# An antibody Fv against a Lachnospiraceae anti-sigma factor antagonist

Target, the anti-sigma factor antagonist: MNVKKTKDGDVLTVAIEGSLDIKTSPQLKEALKGELENVSSLIFDLADCNYTSSAGLRVILESYQILSERDGGLSIINANSVLYDTLKLSGFTDFIDIKRAE

Starting Fv, numbered sequentially along each chain: VH: QVQLQESGPGLVKPSETLSLTCTVSGYSISDDPYFGWIRQPPGKGLEWIGSILLGRFTFYNPSLKTRVTISVDTSKNQFSLKLSSVTAADTAVYYCARDSDLDDDEYSVGAGVFDIWGQGTMVTVSS VL: QSALTQPPSASGSPGQSVTISCTGTSSDVRRRDSVSWYQQHPGKAPKLMIYEVSKRPSGVPDRFSGSKSGNTASLTVSGLQAEDEADYYCSSEYEILSLVFGGGTKLTVL

Co-folded model of the target and the binder:
């Protein structure tokens, strides 16, 4: 799994490539360490992400909580149809702005 | 030393609500807020009831989902289980447990791994 | 409902090795590295022995080991001792953010 971070002002975009599972979620968590206190917006770009497990979703939930405590926001872009359906069934679309891949 | 202790009525009438509390000692549940409830009918195996993450995100066993509520009271350092409309099939030992990432990190990922368990409390559903 | 299938019983003599299997019915075990194993003595709460397939918590002896191949996870207890006589449960994700336990295996030390 690869993580690419791009920061533009107060907006951090995190592109995830590969699978987000129990083996790879620590890499994402480490990549976010110390970054979330310095931004008002976090975007997960899932264009090259093909799978997520509960471990990956827990990192997304933790990131959401951190930004919400600072009146910041979290959004997800480029989710493929399988990932989007997973996020919707888990209830994430009720509180996170999630865009499908085109 | 972290400890979890279940408390609540040991006898519940059919059709009523089973209500249990887990008291956490040794740390603040605001610091590691991942918890679950598991039950075990007499002579049978373990059944996951549900979990609460970050004090607010709840996930339940699909077979119980319509009857289960898990909640947190951080001011009392407690989390709770309510199971409505109970029958004799709900007679079991009920455990609370911590769902913690055993690799030390400021950002816990939690993985459905229960590293600390309460002693369990027997709840009997009987007229 | 995807269940984790364990043999109902296993046995071995002191000093021997015993392996307990945990098999999923779909790709859920194959794709997940969240398999855990719990030991339960009669009248006691479960104790975590293995997490993430093969990791041991602090205080668990290295004679307890875990592995996974395909759709089957395994717990191996080597150097079998009398106190290892207990019930053993595997656990894994069933679906996203849902957990399941195996039916349990009663390990007898002969």
């Amino acid at each position: 799994m690869n993580v690419k971070k791009t920061k533009d002002g107060d907006v951090l975009t995190v592109a995830i490539e590969g699978s987000l599972d129990i083996k790879t979620s620590p890499q994402l968590k480490e990549a976010l360490k110390g970054e979330l206190e310095n931004v008002s917006s976090l975007i997960f770009d899932l264009a090259d992400c093909n799978y997520t497990s509960s471990a990956g979703l827990r990192v997304i939930l933790e990131s959401y909580q951190i930004l919400s405590e600072r009146d910041g926001g979290l959004s997800i872009i480029n989710a493929n149809s399988v990932l989007y359906d997973t996020l919707k069934l888990s209830g994430f679309t009720d509180f996170i702005d999630i865009k499908r891949a085109e | 030393q972290v400890q979890l202790q279940e408390s609540g009525p040991g006898l519940v009438k059919p059709s009523e609500t089973l209500s249990l509390t887990c008291t956490v000692s040794g740390y603040s549940i605001s610091d590691d807020p991942y918890f679950g409830w598991i039950r075990q009918p007499p002579g049978k195996g373990l059944e996951w009831i549900g979990s609460i993450l970050l004090g607010r995100f709840t996930f339940y066993n699909p077979s119980l989902k319509t009857r289960v509520t898990i909640s947190v009271d951080t001011s009392k350092n407690q989390f709770s289980l309510k199971l409505s409309s109970v029958t004799a099939a709900d007679t079991a030992v009920y455990y609370c447990a911590r769902d913690s990432d055993l690799d030390d990190d400021e950002y816990s990922v939690g993985a459905g791994v229960f590293d600390i368990w309460g002693q369990g409390t027997m709840v009997t559903v009987s007229s | 409902q995807s269940a984790l299938t364990q043999p109902p019983s296993a046995s071995g003599s002191p000093g021997q090795s015993v392996t307990i299997s945990c098999t999923g019915t779909s790709s859920d075990v194959r794709r997940r590295d969240s398999v855990s194993w719990y030991q339960q003595h009669p009248g006691k709460a479960p104790k975590l022995m293995i997490y993430e397939v093969s990791k041991r918590p602090s205080g668990v002896p290295d004679r307890f080991s875990g592995s996974k191949s395909g759709n089957t996870a395994s717990l191996t207890v080597s150097g079998l001792q009398a106190e290892d006589e207990a019930d053993y449960y595997c656990s894994s994700e069933y679906e996203i953010l849902s957990l399941v336990f195996g039916g349990g295996t009663k390990l007898t030390v002969l």

All structures and effects here are computed from predicted interfaces, not measured.

## Heavy D99L and E106R

In summary, heavy D99L with E106R leaves predicted binding about level with the starting design, which remains the running best. Leu99 in CDR-H3 cannot keep the aspartate's salt bridge to target Arg58, and Arg106 gives up the glutamate's faint contact with target Lys29. The salt bridge seems dispensable in this setting.

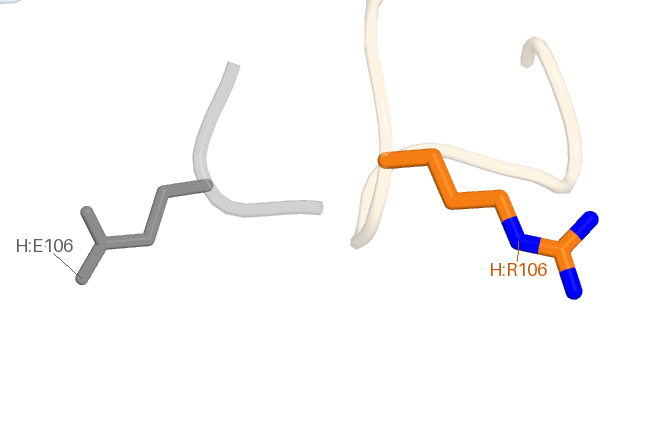
Heavy E106R, with the old side chain gray and the new one orange; target residues, elsewhere blue, are too distant to appear. Dashes in these pictures mark polar contacts in a single prediction; only those that persist from model to model count as bonds in the text.

## Heavy Y34F and L53I

With heavy Y34F and L53I, modelled binding comes out about equal to the running best. Removing the hydroxyl of Tyr34 in CDR-H1 costs a hydrogen bond to target Glu62, while Ile53 in CDR-H2 rests against target Arg58 as leucine does. A new salt bridge from heavy Glu106 to target Lys33 may compensate.

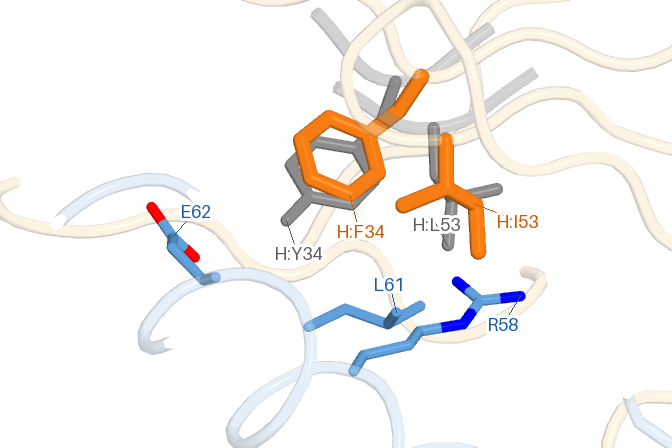
Heavy L53I and Y34F beside target Arg58, Leu61 and Glu62.

## Heavy F57L and D105S

The heavy F57L and D105S variant is predicted to bind more weakly than the running best. Phe57 in CDR-H2 lies against target Leu61, Tyr64 and Phe95; leucine trades Tyr64 for Phe92. Ser105 loses only a marginal contact with target Lys29, so the missing aromatic ring is the likelier cause.

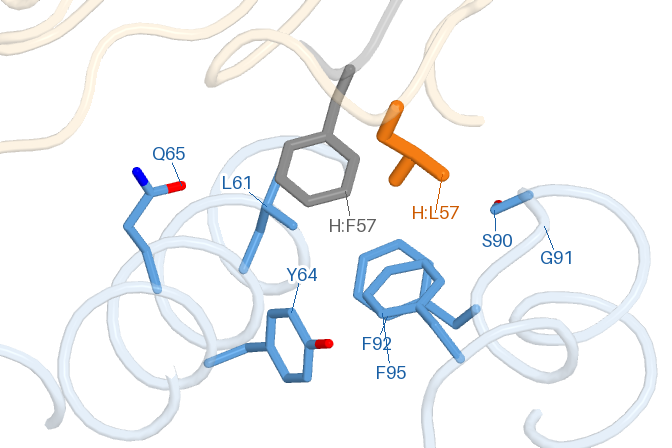
Heavy F57L among target Leu61, Tyr64, Phe92 and Phe95.

## Heavy D105L and light R32L

For heavy D105L with light R32L, computed binding shows no clear change. Neither leucine holds a steady contact, and the original residues offer little more. Nearby in CDR-L1, light Asp33 loses its salt bridge to target Lys23 while light Arg31 settles against target Tyr51, possibly an even exchange.

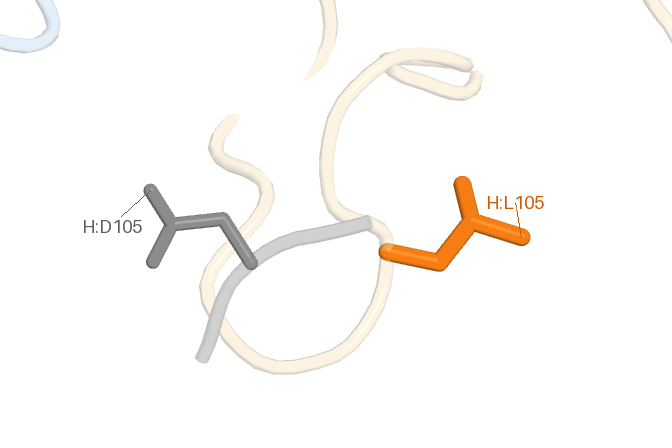
Heavy D105L, with no target residue close enough to show.

## Heavy R56L and Y107L

With heavy R56L and Y107L, predicted binding falls below that of the running best. Position 56 only grazes the target before and after. Tyr107 in CDR-H3 contacts target Lys29 and Ile66; leucine exchanges Ile66 for Pro26 and drops a backbone hydrogen bond to Lys29. Light Leu97 also loses its hydrogen bond to target Ser54, so the cost may be spread across loops.

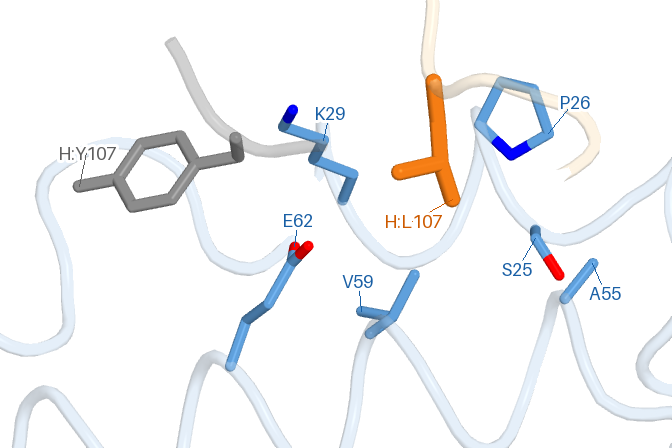
Heavy Y107L near target Pro26 and Lys29.

## Heavy Y34R and G110S

Here the replacements are heavy Y34R and G110S, and binding is expected to be weaker. Arg34 abandons the hydrogen bond to target Glu62 and brings a positive charge close to target Arg58, which suggests repulsion. Ser110 in CDR-H3 retains glycine's backbone hydrogen bond to Arg58, though it may share the blame.

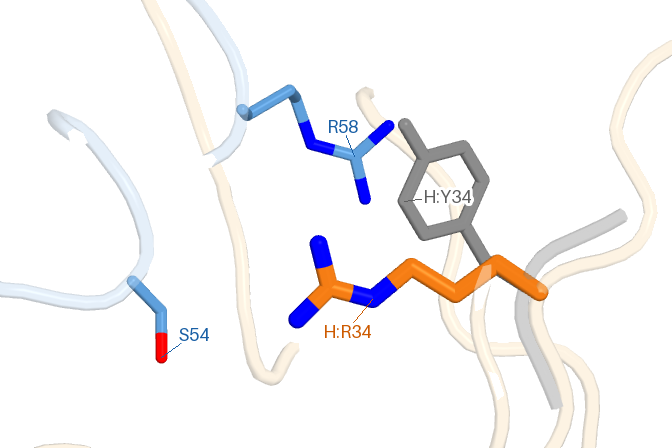
Heavy Y34R near target Ser54 and Arg58.

## Heavy L53F and light I96P

Heavy L53F with light I96P moves predicted binding upward, and this variant becomes the running best. Phe53 keeps leucine's contact with target Arg58, offering an aromatic face that can suit a flat, positive guanidinium group. Pro96 in CDR-L3 retains target Leu57 and Thr86, releases Ser53, and may stiffen the loop. Either replacement could account for the gain.

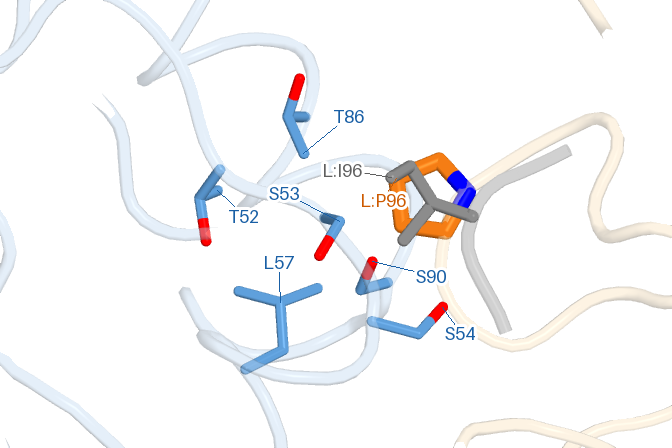
Light I96P beside target Ser53, Leu57 and Thr86.

## Heavy F59W and Y107E

With heavy F59W and Y107E, modelled binding roughly matches the running best, and neither is kept. Tryptophan in CDR-H2 leans on target Leu61 just as phenylalanine does. Tyr107 has no steady contact in the current running best, nor does glutamate, which probably explains why so different a side chain is tolerated.

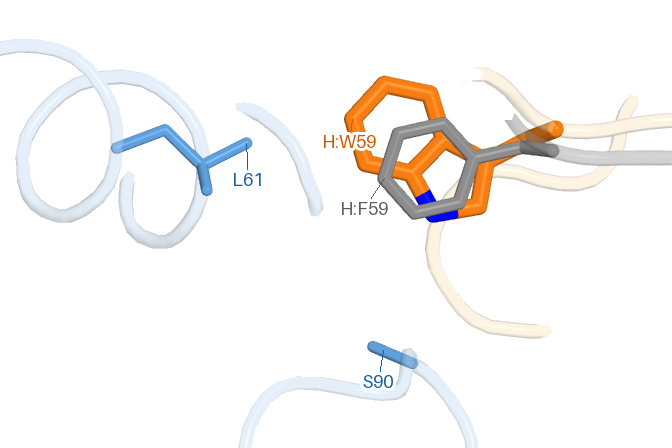
Heavy F59W beside target Leu61 and Ser90.

## Heavy F57H and G112S

The variant with heavy F57H and G112S is computed to bind on par with the running best, and is set aside. Histidine preserves the contacts with target Leu61, Tyr64 and Phe95, consistent with a preference for a flat ring here. Ser112 in CDR-H3 turns a glancing contact with target Arg58 into a hydrogen bond, without evident net benefit.

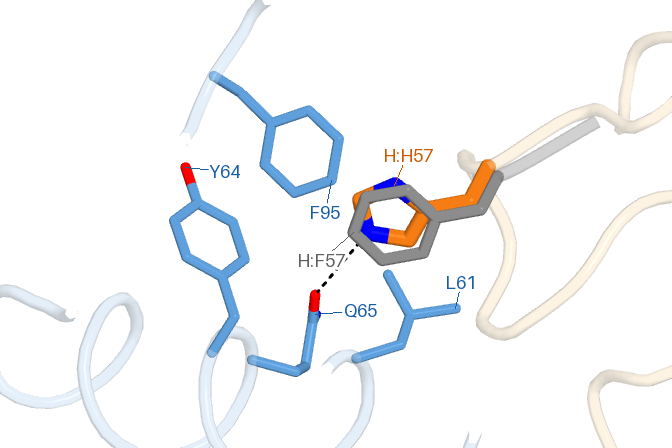
Heavy F57H against target Leu61, Tyr64 and Phe95.

## Heavy Y34R and D101I

For heavy Y34R with D101I, the predicted direction is downward. Tyr34 now both rests on target Arg58 and hydrogen-bonds to target Glu62; arginine substitutes a close approach of like charges. Position 101 has no stable contact either way. The repeated decline with Arg34 strengthens the case for repulsion.

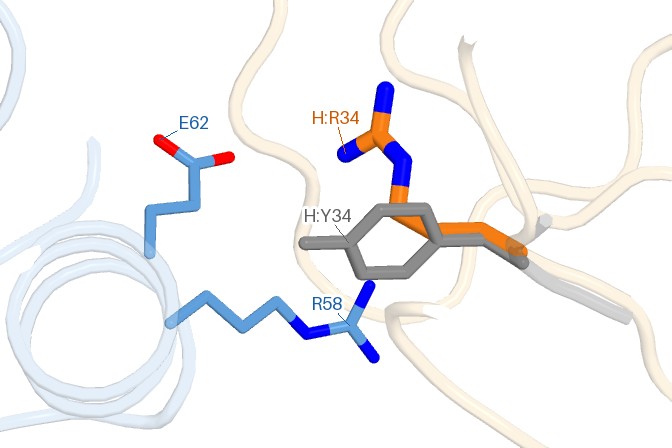
Heavy Y34R facing target Arg58 and Glu62.

## Heavy F57I, light R32H and light D33T

With heavy F57I and light R32H and D33T, expected binding is weaker than for the running best. Ile57 leaves target Tyr64 and reaches toward Ser90, Gly91 and Phe92. Light His32 loses arginine's hydrogen bond to target Tyr51. Light Thr33 removes a negative charge near target Asp21 and swaps contact with Ile22 for Lys23.

The whole pose shifts, separating heavy Phe53 from target Arg58. No single cause can be assigned, although an aliphatic residue at heavy 57 again accompanies a decline.

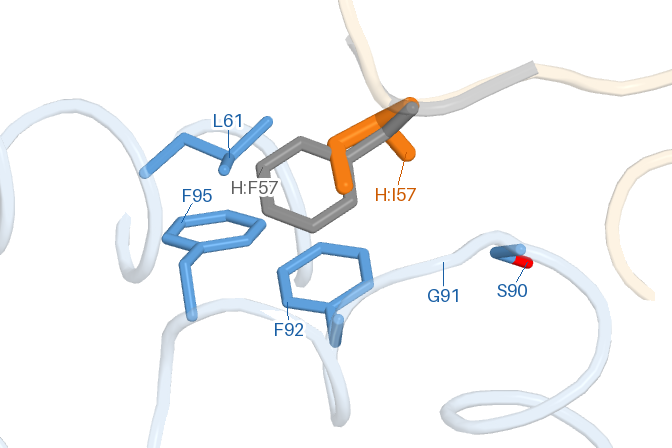
Heavy F57I among target Leu61, Ser90, Phe92 and Phe95.

## Heavy G110S and light E95T

Heavy G110S with light E95T yields weaker predicted binding than the running best. The backbone hydrogen bond from heavy 110 to target Arg58 survives, and light 95 makes no steady contact before or after. The contacts do not explain the loss, but both Ser110 variants fare worse.

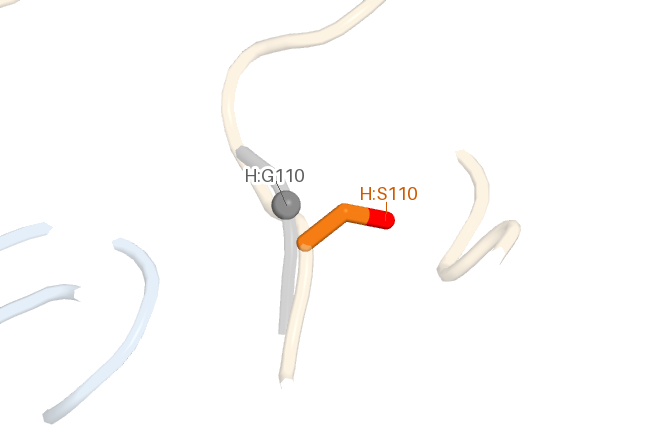
Heavy G110S, with no target residue near enough to be drawn.

## Heavy R56F and D99E

In summary, heavy R56F with D99E gives no clear change in computed binding, and the running best stands. Glu99 maintains the salt bridge to target Arg58. Where Arg56 only brushes the surface, Phe56 lies against target Leu61, Tyr64 and Phe95. However, heavy Phe57 leaves Tyr64 and heavy Phe59 leaves Leu61, so the new ring seems merely to displace its neighbours.

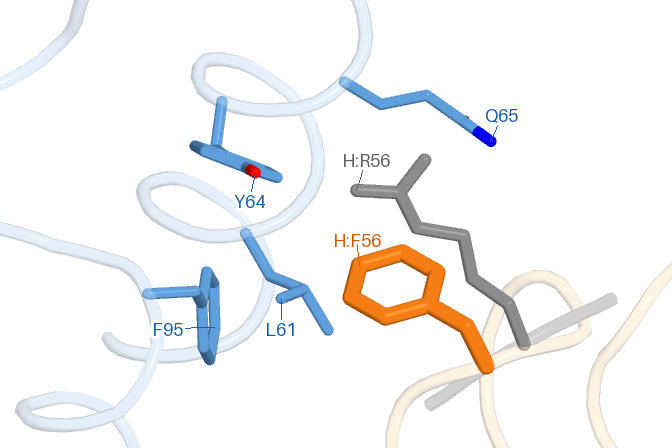
Heavy R56F beside target Leu61, Tyr64 and Phe95.

## Heavy D32R, heavy F59W and light L97F

With heavy D32R and F59W and light L97F, predicted binding comes out stronger, and all three enter the running best. Heavy 32 makes no steady contact in either form. Trp59 exchanges packing on target Leu61 for a hydrogen bond to the backbone of target Ser90, which phenylalanine's ring cannot donate.

Light Phe97 in CDR-L3 loses a backbone hydrogen bond to target Ser54, but extends leucine's packing on Ser54, Leu57 and Phe92 to Arg58 and Leu61. Since F59W brought no gain in its earlier pairing, fuller coverage by Phe97 is a plausible explanation, perhaps in concert with the tryptophan.

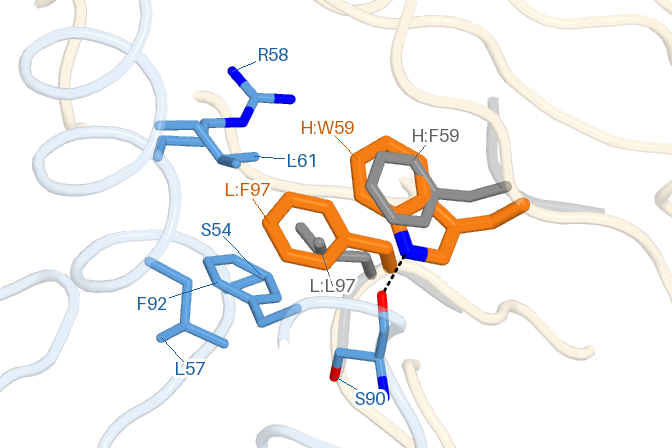
Light L97F and heavy F59W near target Leu57, Arg58, Leu61, Ser90 and Phe92.

## Heavy R32N and G110N

The heavy R32N and G110N variant is modelled to bind more strongly than the running best, and replaces it. Position 32 still lacks a steady contact. Gly110 by now only skims target Ile22 and Arg58, whereas Asn110 hydrogen-bonds to target Ser53, Ser54 and the backbone of Ala55, and through its own backbone to Arg58. The amide, both donor and acceptor, probably reaches polar partners that serine cannot, although its effect is not isolated.

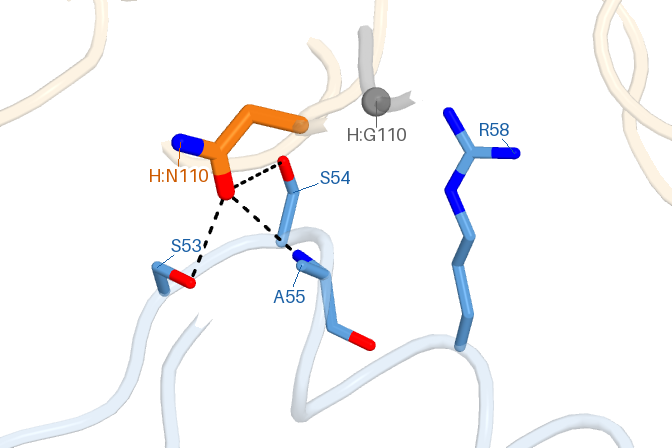
Heavy G110N beside target Ser53, Ser54, Ala55 and Arg58.

## What the predictions favor

The best design overall carries heavy D32N, L53F, F59W and G110N with light I96P and L97F. Its interface is confidently modelled, and its predicted binding is far stronger than at the start.

Final Fv: VH: QVQLQESGPGLVKPSETLSLTCTVSGYSISDNPYFGWIRQPPGKGLEWIGSIFLGRFTWYNPSLKTRVTISVDTSKNQFSLKLSSVTAADTAVYYCARDSDLDDDEYSVNAGVFDIWGQGTMVTVSS VL: QSALTQPPSASGSPGQSVTISCTGTSSDVRRRDSVSWYQQHPGKAPKLMIYEVSKRPSGVPDRFSGSKSGNTASLTVSGLQAEDEADYYCSSEYEPFSLVFGGGTKLTVL

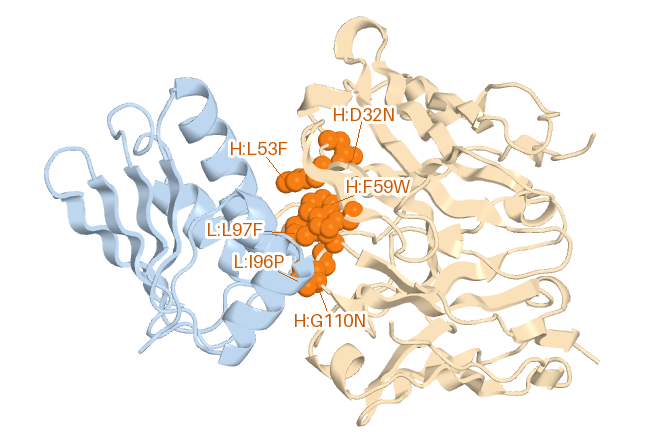
The final complex, with the target pale blue, the binder pale orange and the changed side chains as orange spheres.

The predictions favor broad rings over the target's hydrophobic surface of Leu57, Leu61, Tyr64, Phe92 and Phe95. Heavy Phe57, heavy Trp59 and light Phe97 cover it, flanked by heavy Leu54 and light Pro96. Target Arg58 accommodates an aromatic neighbour at heavy 53 and an acidic, apparently optional, partner at heavy 99. The polar stretch from target Ser53 to Ala55 suits hydrogen-bonding side chains, supplied by heavy Asn110 and light Glu93.

The choices to avoid, each seen only alongside other replacements, are arginine at heavy 34 near target Arg58, leucine or isoleucine at heavy 57, and serine at heavy 110. Another ring at heavy 56 appears to add little on a surface that is already covered.